# Antibody swaps against serine O-acetyltransferase

Target, serine O-acetyltransferase from Bifidobacterium (possibly one domain of it): MQRKMCSEIGFNVFGKGLIIWHGQRIITNGEARVGDYCSISSGVVIGHGNGGAPHIGNNVEMTINSTIIGDVSIADNVRIGANALVVKDIIEPNTTWGGVPAKKISDHGTVENPVVA

Starting antibody Fv, with heavy (H:) and light (L:) chains each numbered sequentially: VH: EVQLQESGPSLVKPSQTLSLTCSVTGDPDTDYPYSWIRKFPGNKLEYMGYIGDDGNTHYHPSLKSRISITRDTSKNQYYLQLNSVTTEDTATYYCARHSPYYWGQGTSVTVSS VL: DIVLTQSPATLSVTPGDSVSLSCRASQSVSFPLHWYQQKSHESPRLLIKYIDILASGIPSRFSGSGSGTDFTLSINSVETEDFGMYFCQQSRSQSYTFGGGTKLEIK

All structures and binding changes here are computed predictions, not experimental observations.

## Heavy-chain CDR1 and CDR2

Round 1. What comes of swapping H: D to N at position 29 and H: N to R at position 56?

Result: The pair ranks worse than the starting design, which remains the parent, the best design so far. Neither settles into a reliable pose, so contacts cannot explain the difference.

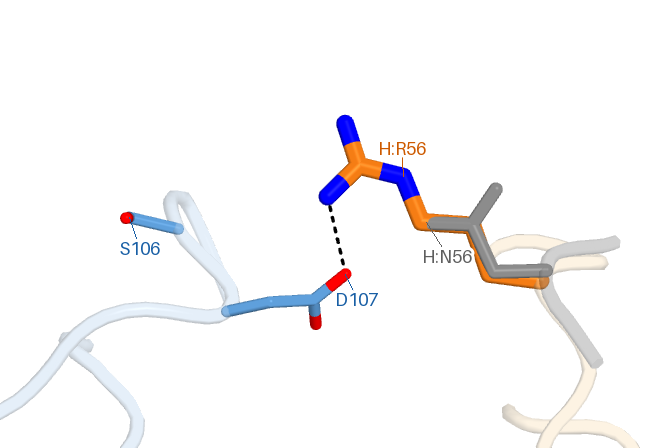
H:N56 to R near target S106 and D107, with the old binder laid onto the new pose (old side chain gray, new orange, target residues blue). Each close-up shows one of several predicted models, with close polar atoms joined by dashes; the description keeps to bonds found in a majority of the models.

Round 2. How does H: D to S at position 54, in CDR2, fare?

Result: Predicted affinity increases greatly, and this variant becomes the parent. The antibody now takes a defined pose, with H:S54 grazing target K104. Target E92 is also nearby, so replacing an acid with a small, neutral hydroxyl group may relieve charge repulsion.

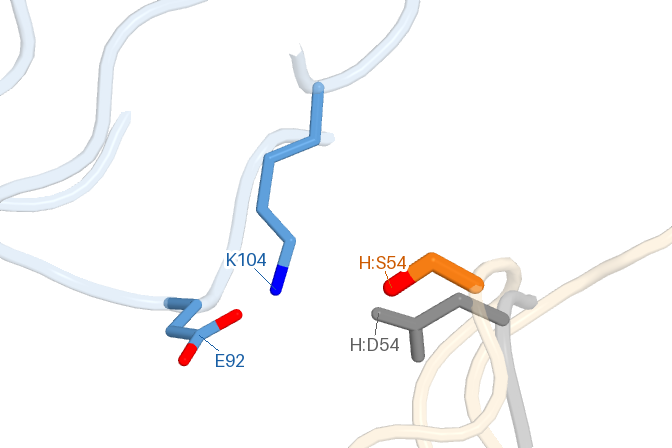
H:D54 to S, with target E92 and K104.

## Light-chain CDR3 and CDR2

Round 3. What follows from L: R to K at position 92, in CDR3?

Result: The swap ranks far worse and is dropped. Both side chains form a salt bridge with target D76. Elsewhere, H:D31 gains a salt bridge to target K88 and L:Y50 packs against target S73, while H:N56 loses its packing on target E92. These shifts do not explain so large a fall, but positive charge alone appears insufficient here.

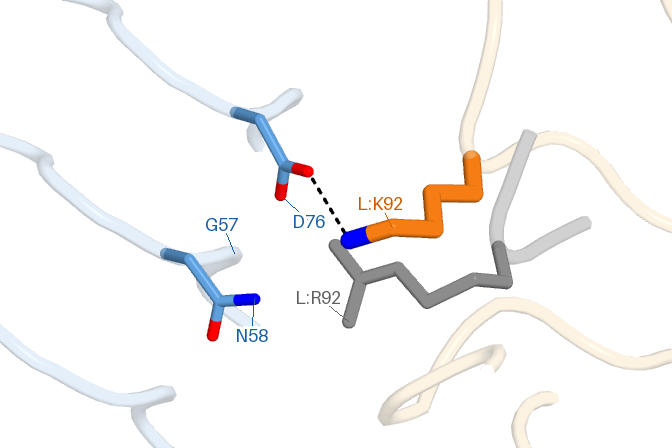
L:R92 to K, with target G57, N58 and D76.

Round 4. What about L: I to V at position 51 together with L: R to Y at position 92?

Result: This combination is predicted to impair binding severely, so the parent stays. No dependable pose remains. L:I51, in CDR2, has no lasting target contact, whereas L:R92 pairs with target D76. Losing that salt bridge is the likelier cause, though the swaps are not separated.

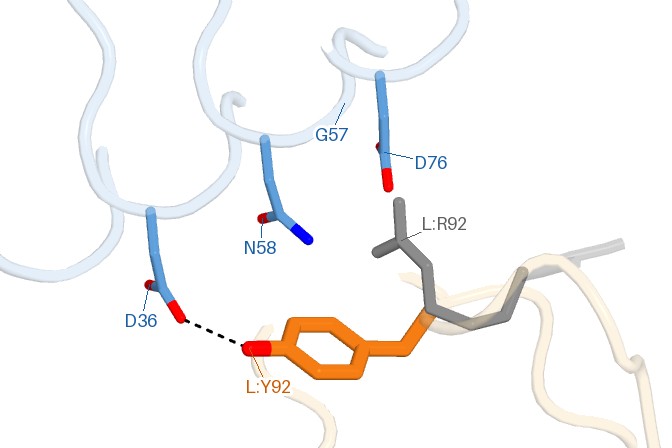
L:R92 to Y, with target D36, G57, N58 and D76.

## The target surface around K88 and I91

Round 5. How does the design respond to H: D to W at position 31, in CDR1?

Result: Predicted affinity decreases, and the swap is discarded. The aspartate only brushes target K88, while tryptophan lies against target K88, W97 and K103. However, H:Y50 stops packing on target I91, and H:N56 on target E92. The bulky ring may win its contacts by displacing the neighbouring loop.

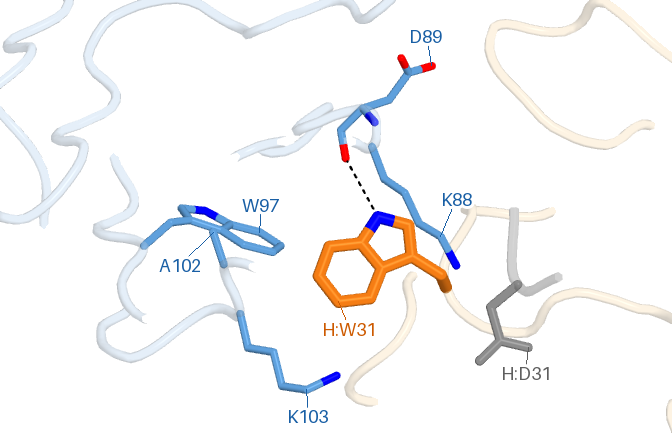
H:D31 to W, with target K88, D89, W97, A102 and K103.

Round 6. What happens with H: P to M at position 33 plus L: Q to T at position 94?

Result: The pair ranks much worse and is not kept. In the parent, H:P33 rests on target I91 and L:Q94 on target P93; the variant has no trustworthy pose. Flexible methionine may fit less snugly than proline's ring, and threonine has a shorter reach than glutamine, but either swap could be responsible.

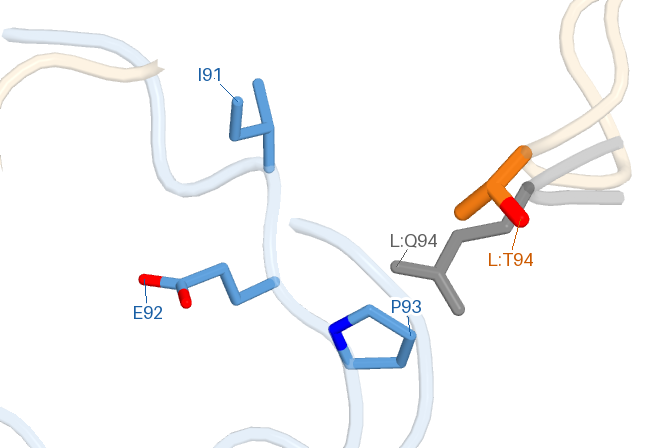
L:Q94 to T, with target I91, E92 and P93.

Round 7. What is the effect of H: Y to R at position 50 with L: D to T at position 52?

Result: Predicted affinity decreases sharply, leaving the parent in place. The pose becomes uncertain. H:Y50, in CDR2, packs against target I91, a hydrophobic partner poorly suited to charged arginine. L:D52 makes no consistent contact, so suspicion falls on the heavy-chain swap, although this round cannot isolate it.

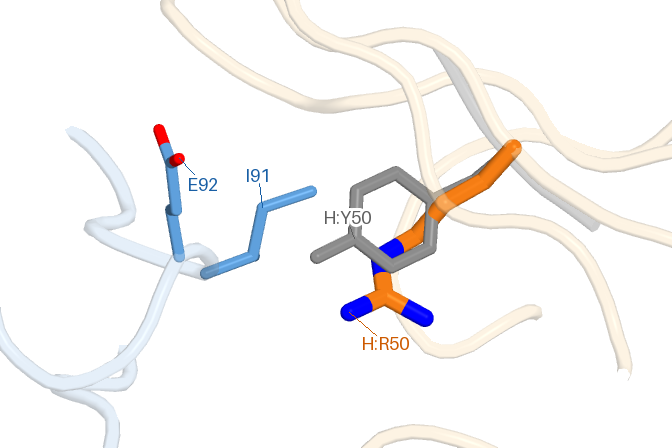
H:Y50 to R near target I91 and E92, with the variant laid onto the earlier design's pose.

Round 8. Where does L: Q to V at position 94 lead?

Result: The swap is predicted to impair binding and is set aside. Glutamine lies against target P93, while valine merely skims target I91. H:D31 gains packing and a salt bridge with target K88, but H:N56 no longer packs on target E92. Like threonine, valine is short and branched, and probably cannot reach the proline.

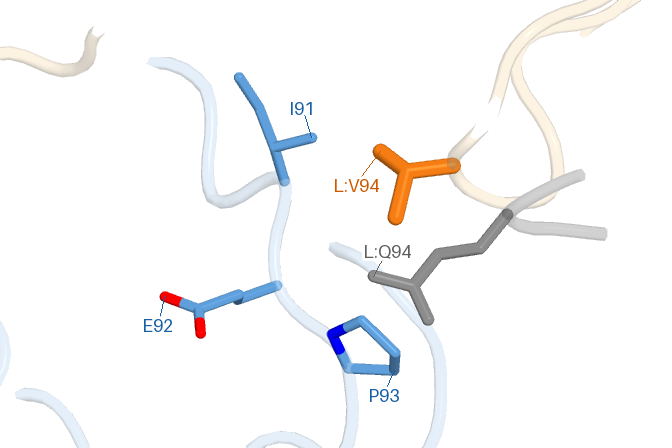
L:Q94 to V, with target I91, E92 and P93.

Round 9. What does H: Y to M at position 50 do?

Result: It ranks far below the parent and is dropped. With this swap alone, a design that holds tyrosine against target I91 loses its defined pose. Methionine is hydrophobic too, so this result and the arginine variant suggest that the broad, rigid ring matters.

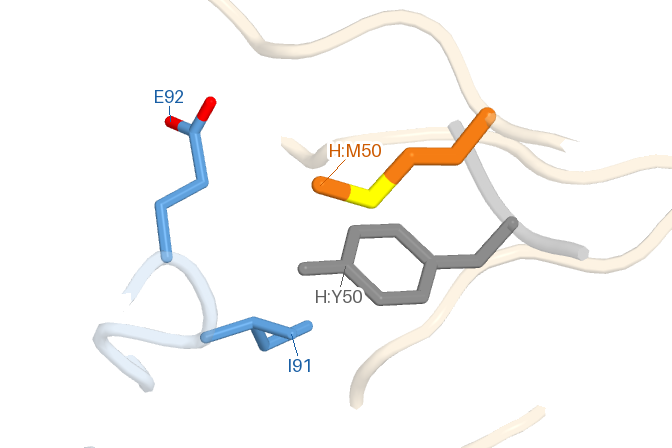
H:Y50 to M, with target I91 and E92.

## The target surfaces around H55, D76 and E92

Round 10. How does L: F to S at position 31, in CDR1, compare?

Result: Predicted affinity decreases steeply, and phenylalanine stays. Its ring covers target R33, V34 and H55, whereas serine keeps no regular contact. H:Y32 gains packing on target K88, H:D53 on target W97, and H:S99 hydrogen-bonds to target D89. These additions apparently cannot replace the surface the ring buries.

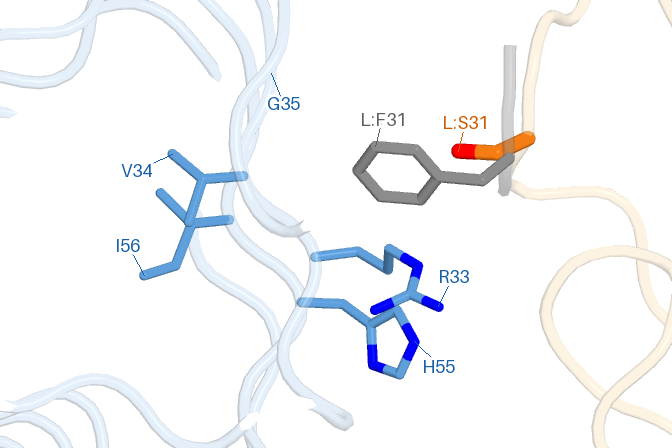
L:F31 to S, with target R33, V34, G35, H55 and I56.

Round 11. What comes of H: D to W at position 53, in CDR2?

Result: The variant ranks much worse and is not carried forward. A glancing contact with target W97 becomes full packing, and H:D31 gains a salt bridge to target K88. The contacts do not account for this outcome.

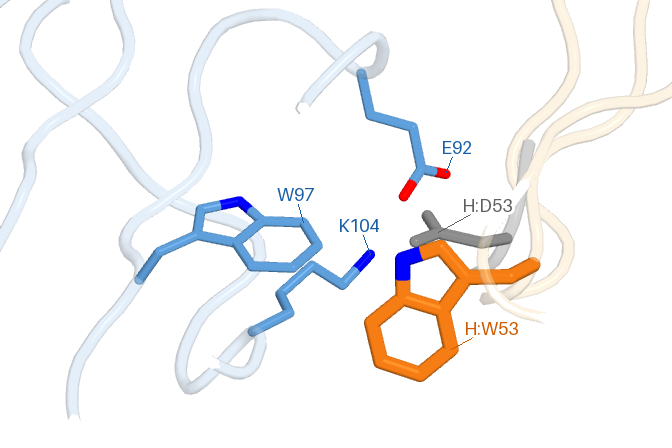
H:D53 to W near target E92, W97 and K104, with the old binder laid onto the new pose.

Round 12. What follows from H: G to L at position 52 and L: Y to F at position 50, both in CDR2 loops?

Result: Predicted affinity is essentially unchanged, so the parent is retained. Where glycine grazes target I91, leucine packs against target I91 and E92. Phenylalanine keeps the contact with target H55 but lacks the hydroxyl that bonds to target S73. H:D31 adds packing and a salt bridge with target K88, H:H98 meets target D89, and H:N56 loses its packing on target E92. Gains and losses may cancel.

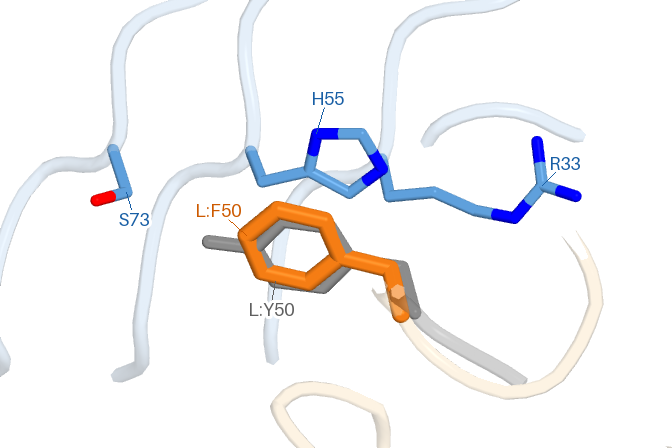
L:Y50 to F, with target R33, H55 and S73.

Round 13. How about L: R to Q at position 92?

Result: This swap is predicted to impair binding, and arginine stays. The salt bridge to target D76 gives way to faint contacts with target N58 and D76, and H:N56 again loses its packing on target E92. Neutral glutamine costs less than lysine does, suggesting that arginine's shape and hydrogen-bonding pattern count, beyond its charge.

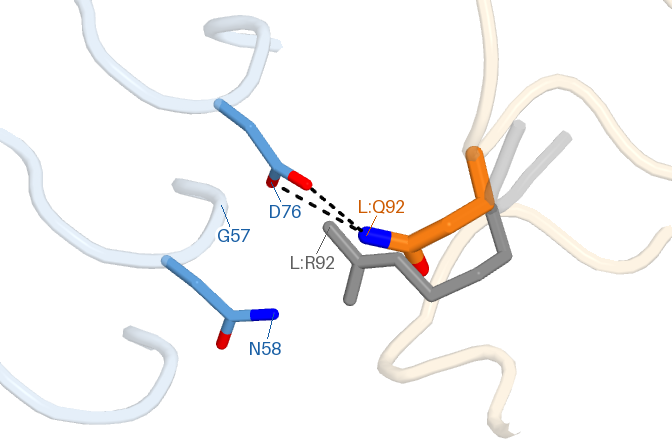
L:R92 to Q, with target G57, N58 and D76.

Round 14. What happens when H: Y to M at position 50 accompanies L: F to H at position 31?

Result: The pair ranks far worse and is discarded. No reliable pose survives the replacement of the rings that meet target I91 and target R33, V34 and H55. Methionine alone already has this effect, so little can be learned about histidine.

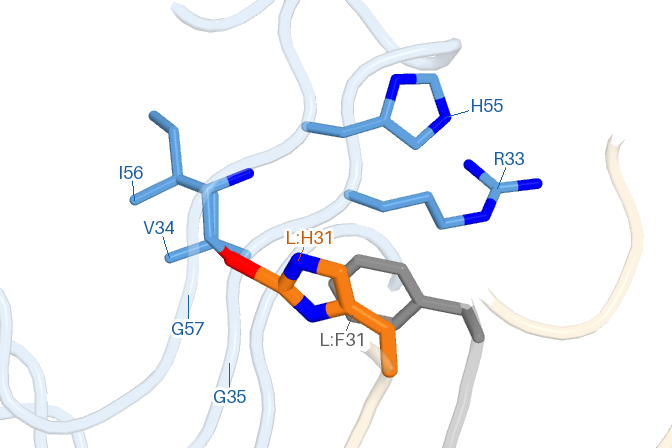
L:F31 to H, with target R33, V34, G35, H55, I56 and G57.

Round 15. How do H: N to S at position 56 and L: S to Q at position 30 fare together?

Result: The pair is predicted to improve binding and becomes the parent. In heavy CDR2, serine keeps the hydrogen bond to target E92, though not asparagine's packing. In light CDR1, L:S30 has no steady partner, but the longer glutamine hydrogen-bonds to target D36 and N58. These new bonds plausibly help, although neither swap is tested alone.

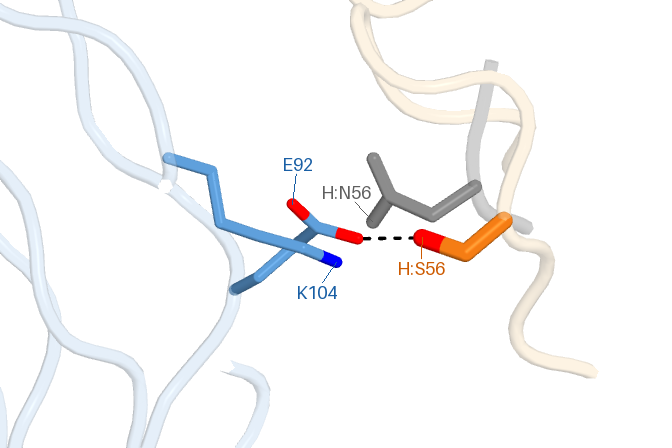
H:N56 to S, with target E92 and K104.

## What this target wants from a binder

The best design carries H:S54, H:S56 and L:Q30, ranks far better than the start, and has a confidently predicted interface.

Final sequence: VH: EVQLQESGPSLVKPSQTLSLTCSVTGDPDTDYPYSWIRKFPGNKLEYMGYIGDSGSTHYHPSLKSRISITRDTSKNQYYLQLNSVTTEDTATYYCARHSPYYWGQGTSVTVSS VL: DIVLTQSPATLSVTPGDSVSLSCRASQSVQFPLHWYQQKSHESPRLLIKYIDILASGIPSRFSGSGSGTDFTLSINSVETEDFGMYFCQQSRSQSYTFGGGTKLEIK

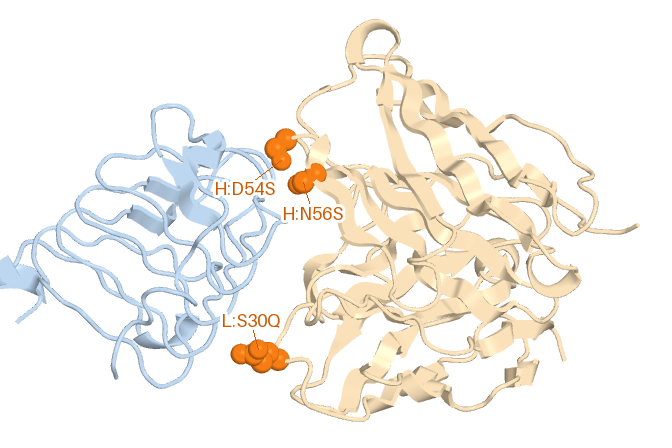
The final complex, with the target pale blue, the binder pale orange and side chains that differ from the start as orange spheres.

The predictions favor two aromatic anchors: H:Y50 on target I91, flanked by H:P33 and H:H98, and L:F31 across target R33, V34, G35 and H55. They also favor arginine at L:92 for target D76, and glutamine's reach at L:94 for target P93.

Near target E92, small neutral hydrogen-bonding side chains do well in the models. H:S54 bonds to target E92 and K104, and H:S56 to target E92. H:D53 still places a like charge near that glutamate, but tryptophan, the only replacement tried, ranks far worse.

Further modelled contacts link L:Q30 to target D36 and N58, L:Y50 to target H55 and S73, and H:Y32 to target D89. H:D31 forms a salt bridge with target K88, as does framework L:K49 with target D71.

The predictions argue against an acid at H:54, tryptophan at H:31 or H:53, short branched residues at L:94, and giving up either aromatic anchor or L:R92. Extra contacts alone do not ensure a better rank.